Interviewer: The target is beta-hydroxyacyl-ACP dehydratase from Spirochaetota: MSEAQNFRPVTSYIPHRAPMLLVDRIIEITREKITSELTIKEDNIFFDSGLLIEPGLIEHMAQTSALHAGYWYKDEDKDAPVGFIGLIRDLKIYALPAAGSVIFTRSELTQRVLNANLSCGKVFCKDRLLAQCEMRIFEIWERKT

The starting antibody Fv, numbered sequentially along each chain, is: VH: QVQLQESGPGLVAPSQSLSITCTVSGFSLTSYGVNWVRQPPGKGLEWLGMIFPEDFTLYNSALKSRLSISKDNSKSQVFLKMNSLHTDDTARYYCARSNSNAMDYWGQGTTLTVSS VL: DIVLTQSPASLSASVGETVTITCRASGNIHNGLAWYQQKQGKSPQLLVYSASDLADGVPSRFSGSGSGTQYSLKINSLQPEDFGSYYCQHVHRFPWTFGGGTKLEIK

A model of the two together, with the target as the first chain:
Amino acid sequence: MSEAQNFRPVTSYIPHRAPMLLVDRIIEITREKITSELTIKEDNIFFDSGLLIEPGLIEHMAQTSALHAGYWYKDEDKDAPVGFIGLIRDLKIYALPAAGSVIFTRSELTQRVLNANLSCGKVFCKDRLLAQCEMRIFEIWERKT
Amino acid sequence: QVQLQESGPGLVAPSQSLSITCTVSGFSLTSYGVNWVRQPPGKGLEWLGMIFPEDFTLYNSALKSRLSISKDNSKSQVFLKMNSLHTDDTARYYCARSNSNAMDYWGQGTTLTVSS
Amino acid sequence: DIVLTQSPASLSASVGETVTITCRASGNIHNGLAWYQQKQGKSPQLLVYSASDLADGVPSRFSGSGSGTQYSLKINSLQPEDFGSYYCQHVHRFPWTFGGGTKLEIK
Repeated sequence: MSEAQNFRPVTSYIPHRAPMLLVDRIIEITREKITSELTIKEDNIFFDSGLLIEPGLIEHMAQTSALHAGYWYKDEDKDAPVGFIGLIRDLKIYALPAAGSVIFTRSELTQRVLNANLSCGKVFCKDRLLAQCEMRIFEIWERKT
Repeated sequence: QVQLQESGPGLVAPSQSLSITCTVSGFSLTSYGVNWVRQPPGKGLEWLGMIFPEDFTLYNSALKSRLSISKDNSKSQVFLKMNSLHTDDTARYYCARSNSNAMDYWGQGTTLTVSS
Repeated sequence: DIVLTQSPASLSASVGETVTITCRASGNIHNGLAWYQQKQGKSPQLLVYSASDLADGVPSRFSGSGSGTQYSLKINSLQPEDFGSYYCQHVHRFPWTFGGGTKLEIK
């Protein structure tokens, strides 16, 4: 399954690019879940006052969900669609990570209906949870009208 | 009052699987994560992995393909499974509570011997 | 993976002496470092977390310091109960790893 995984650069799985790329690499992936990693840098577009601020954490969780889908689309020899956040529920942010911190984000796919993915995201740093939410990510395919 | 207690098979043959149970008391597994650490005889400590209150798990990179950590919150138990055992897996196995980015309470450990 | 290198690997000292054990990380660990003491035949016990914070019940003769990639544990005025093994461990980037240990023996 994911034993000794050789992942391509994340940009091969999702369309996001600098300065709006907020995920560094895949740590683990299955059909049901992904774990991603991000090092917090001062030059990040959502970095403010020593911290990655709330929109940055939200975007990071969304990109982690997109990365999960994009990995499996690539496995099916498909290009990744453009995605957008259609719904955020139960958002809780307990802390914001500082520069130099490394965060790990679990995204678990709970439902896929038509062009939408429903997932639960949780962001961890060291031994604690920093943030969580439920997201619905809508996918826009070039061939769709 | 915080206590962790490991229990396991003691002796297992190579190529078989290990299952160790960590039973905790004095705290809830919904509030604190639990680490697994092993120590081969006369050697240092090796971190095996952790399970968070939220069921997020992370593993030692070298052992990840053979390890599984799970828990049952209602029974106050954490489980370590390791497949495809080698004689090099002979060690004392500990569980330890995670708090304040450290392991603040440890069990007494249980010894696993992998021998034919 | 971040590698922690402890120095020295072993150390002999007398009761009443002051000793320092070092832990060098292969990359910045942002003060995400803990120190553990393991007495012969016993489980490890937490001494220091977050590089410099003493765990509850740990005597003040223990102190942790450092930042970035360089960290130290200092034991002032050694007592007979301080002999044993000492391990550093980081919690910055997974996987979490331990140092190789330092064995502190009575001279």

Designer: All structures and binding changes here are computed predictions, unconfirmed by measurement.

Interviewer: What does heavy-chain F52Y with light-chain R93W do?

Designer: F52 rests on target F124 and D127, while R93 salt-bridges target E37, hydrogen-bonds T39 and touches V102. The pair scores far below the starting design, which remains the reference. No reliable pose emerges to show why.

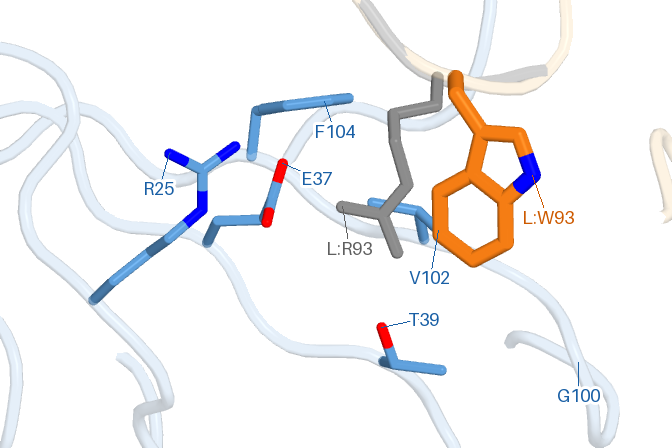
Light-chain R93W is overlaid on the earlier pose near target E37, T39 and V102, with the old side chain gray, the new orange and the target blue. These views use one predicted model apiece and draw its polar contacts as dashes; the description keeps to bonds found in a majority of the models.

Interviewer: And heavy-chain F56S/S100D?

Designer: F56 lies against target T35, F104, R106 and F124; S100 grazes target D127. This step is predicted to be deleterious. S56 keeps only F124, and D100 just brushes target D127 and R128, so lost aromatic packing is the likely cost.

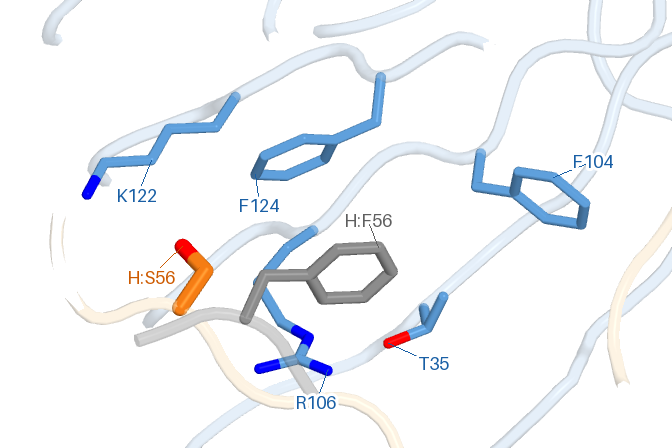
Heavy-chain F56S is shown with target T35, F104, R106 and F124.

Interviewer: What about heavy-chain N99D/S100D with light-chain W96R?

Designer: N99 and S100 skim target D127, and W96 presses against it. The variant scores above the reference and replaces it. R96 salt-bridges D127, while D100 salt-bridges target R128 and hydrogen-bonds the backbone of both; D99 stays peripheral. Charge pairing probably helps, though S100D made no such bridge in the previous step, so its role seems to depend on context.

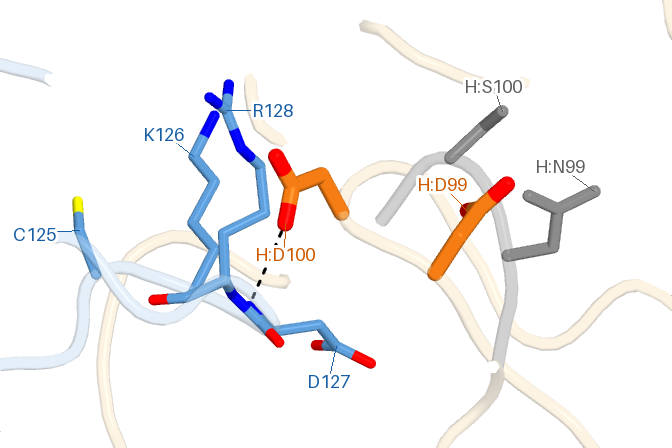
Heavy-chain N99D/S100D appears near target K126, D127 and R128, with the old binder overlaid on the new pose.

Interviewer: How does heavy-chain S98P/D100G with light-chain R93K fare?

Designer: S98 hydrogen-bonds target D127; D100 and R93 pair with target R128 and E37. By the model, this variant is far less likely to bind. K93 keeps its bridge, but the S98 bond and the R128 bridge vanish, as does light-chain R96's bridge to D127. That suggests a loosened hold on this target loop.

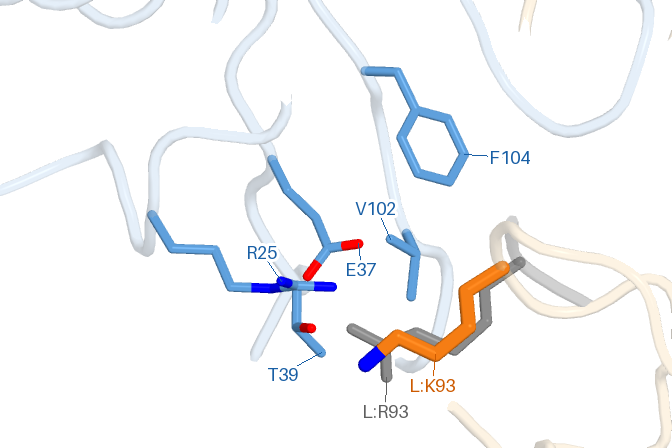
Light-chain R93K is shown with target R25, E37 and V102.

Interviewer: And heavy-chain E54L with light-chain F94D?

Designer: E54 contacts target F124 and L129; F94 contacts target F104 and K126. The result falls far below the reference, without a trustworthy pose. Placing a charge against F104 could be costly, but neither mutation is tested alone.

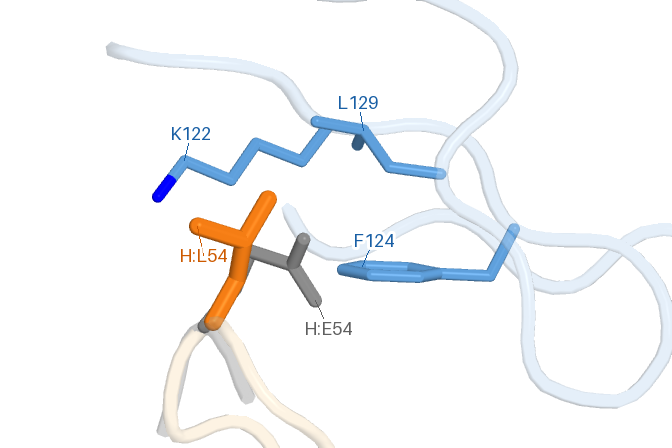
Heavy-chain E54L is overlaid on the earlier pose beside target K122, F124 and L129.

Interviewer: What happens with light-chain G32D/V91I?

Designer: G32 has no stable contact, and V91 hardly reaches target K126. The pair is predicted to be beneficial and becomes the reference. Both new side chains touch K126, with D32 forming a salt bridge. Plausibly the acid matches the lysine's charged tip while isoleucine suits its hydrocarbon stem.

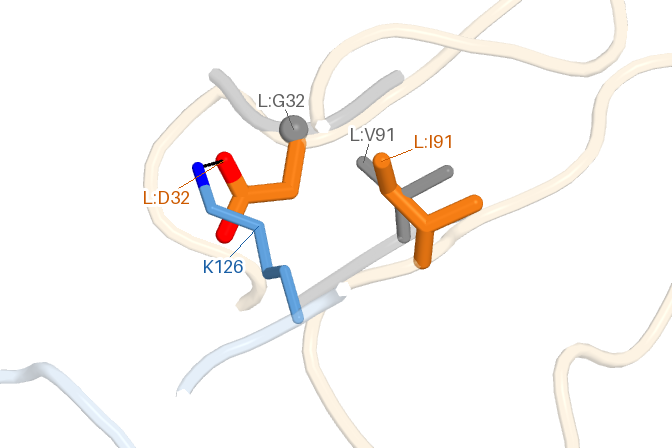
Light-chain G32D/V91I appears beside target K126.

Interviewer: And heavy-chain G33H/F52Y/D100E?

Designer: G33 grazes target D127, F52 touches target F124 and D127, and D100 bridges to target R128. This scores far below the reference. H33 and Y52 gain hydrogen bonds to the target backbone, but E100 loses aspartate's bridge and backbone bonds. The longer acid may fit poorly, or the histidine may crowd the loop.

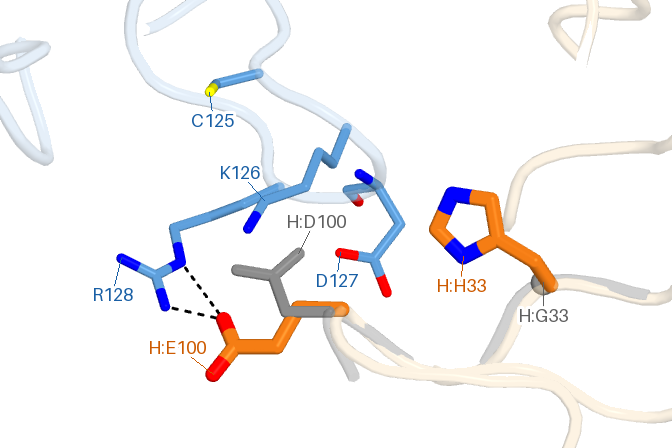
Heavy-chain G33H/D100E is shown with target K126, D127 and R128.

Interviewer: What of light-chain D32S/R93Y/F94Y?

Designer: D32 and R93 pair with target K126 and E37, and F94 sits on target F104. Binding becomes much less likely, by the model. S32 and Y94 hydrogen-bond K126, and Y93 touches target V102, which apparently cannot make up for the lost salt bridges.

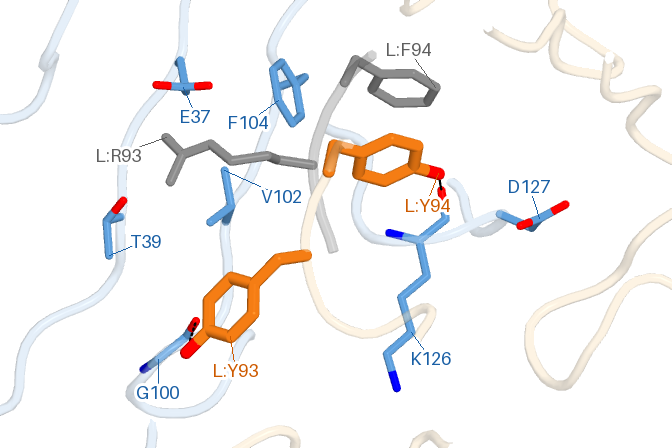
Light-chain R93Y/F94Y appears with target E37, V102, F104 and K126.

Interviewer: And light-chain I91E/R93D?

Designer: I91 leans on target K126, and R93 bridges to target E37. The prediction is deleterious. E91 now sits near target D127, and D93 near E37, so repulsion between acids is a likely cause.

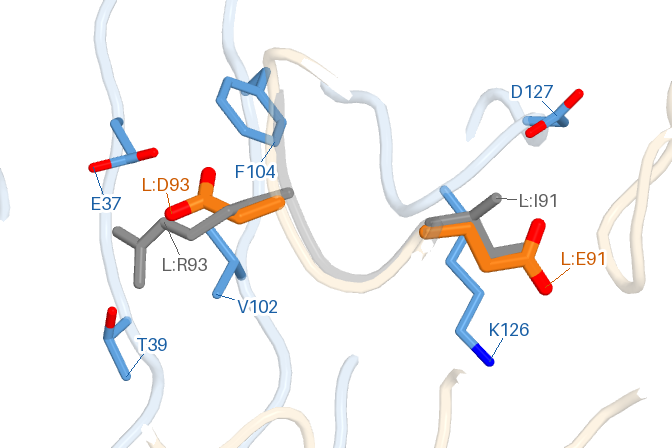
Light-chain I91E/R93D is shown with target E37, K126 and D127.

Interviewer: How about heavy-chain G33S with light-chain F94H?

Designer: G33 only skims target D127, and F94 contacts target F104. This step scores above the reference, and both mutations carry forward. S33 hydrogen-bonds D127. H94 keeps F104, adds target I27 and hydrogen-bonds target R25 and E37 through its own backbone. The added polar contacts at either site could explain the gain.

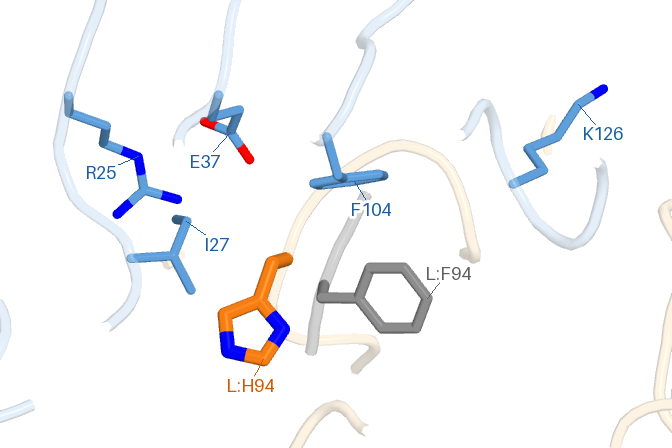
Light-chain F94H appears among target R25, I27, E37 and F104.

Interviewer: What does light-chain H30A/H92Y do?

Designer: H30 touches target G100; H92 bonds to that glycine's backbone and contacts target V102. The change is predicted to be neutral, so the reference stays. A30 loses contact, while Y92 keeps histidine's interactions and also lies against G100, perhaps compensating.

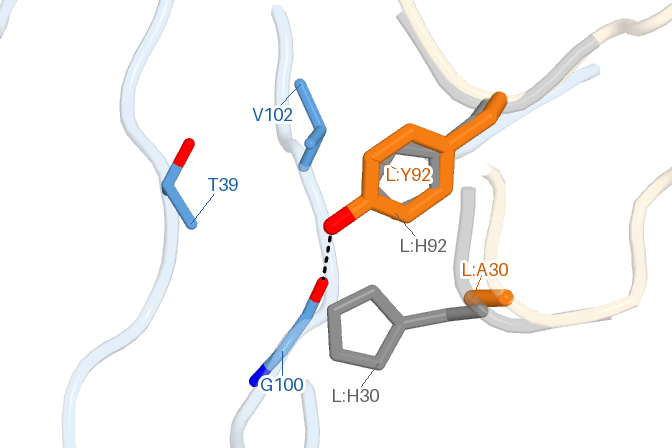
Light-chain H30A/H92Y is shown with target T39, G100 and V102.

Interviewer: And heavy-chain S33K with light-chain I91W?

Designer: S33 hydrogen-bonds target D127, and I91 touches target K126. The variant scores far below the reference and gives no dependable pose. Both replacements are bulkier, so crowding is possible, but there are no contacts to confirm it.

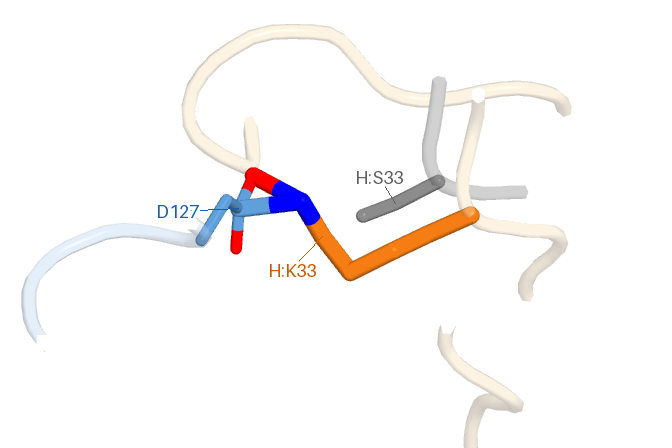
Heavy-chain S33K appears beside target D127.

Interviewer: What about heavy-chain S33F with light-chain H30S?

Designer: S33 bonds to target D127, and H30 rests on target G100. These mutations are predicted to be strongly deleterious. F33 touches D127 without the hydrogen bond, and S30 scarcely reaches G100. Heavy-chain F52, E54 and F56 also lose some packing, suggesting that the new ring displaces its neighbors.

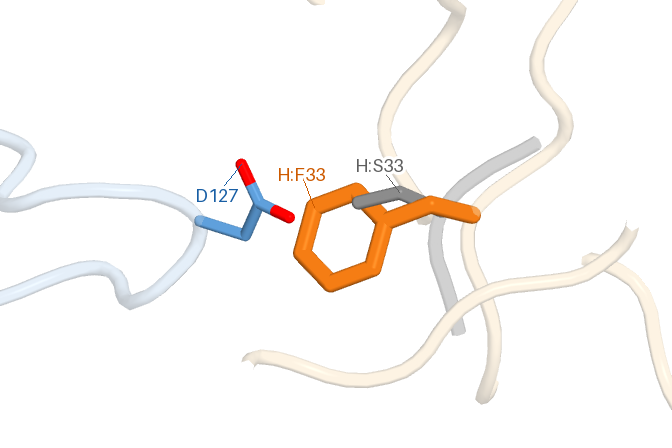
Heavy-chain S33F is shown with target D127.

Interviewer: And light-chain D32S/R93V?

Designer: D32 salt-bridges target K126; R93 engages target E37, T39 and V102. The model makes this variant less likely to bind. S32 offers K126 just a hydrogen bond, and V93 keeps only V102, again pointing to lost charge pairs.

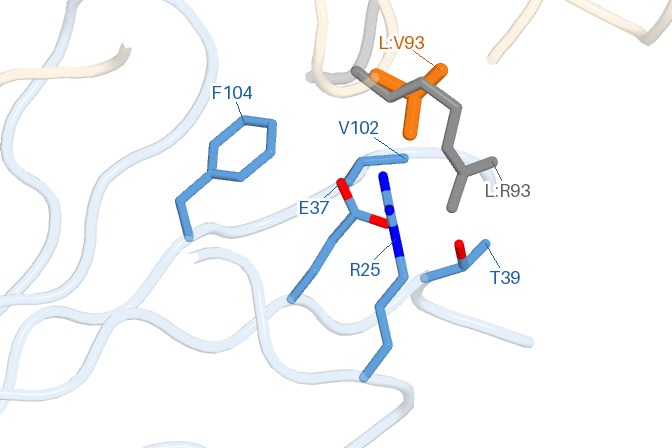
Light-chain R93V appears with target E37, T39 and V102.

Interviewer: Which design comes out best overall?

Designer: The one carrying heavy-chain G33S/N99D/S100D and light-chain G32D/V91I/F94H/W96R, which scores far above the start and has a confidently predicted interface: VH: QVQLQESGPGLVAPSQSLSITCTVSGFSLTSYSVNWVRQPPGKGLEWLGMIFPEDFTLYNSALKSRLSISKDNSKSQVFLKMNSLHTDDTARYYCARSDDNAMDYWGQGTTLTVSS VL: DIVLTQSPASLSASVGETVTITCRASGNIHNDLAWYQQKQGKSPQLLVYSASDLADGVPSRFSGSGSGTQYSLKINSLQPEDFGSYYCQHIHRHPRTFGGGTKLEIK

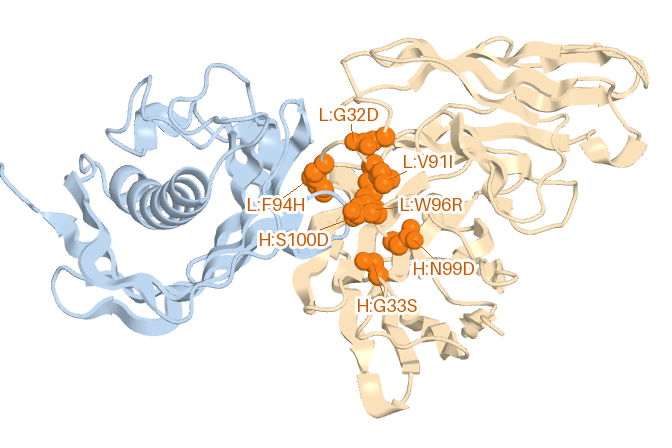
The whole final complex shows the target in pale blue, the binder in pale orange and side chains that differ from the start as orange spheres.

Interviewer: So what does this target want from a binder?

Designer: The predictions favor complementary charges around target K126, D127 and R128, supplied respectively by light-chain D32, light-chain R96 and heavy-chain D100. Small hydroxyl side chains at heavy-chain 33 and 98 bond to D127, and aliphatic light-chain I91 supports K126.

On the neighboring strands, they favor rings against target F104 and F124, from heavy-chain F52 and F56 and light-chain H94, plus light-chain R93's positive charge facing target E37.

Because the mutations come in groups, individual roles remain inferences. Still, the predictions argue against bulk at heavy-chain 33, shrinking heavy-chain F56, replacing heavy-chain D100, putting acids at light-chain 91 and 93, and trading salt bridges for neutral contacts.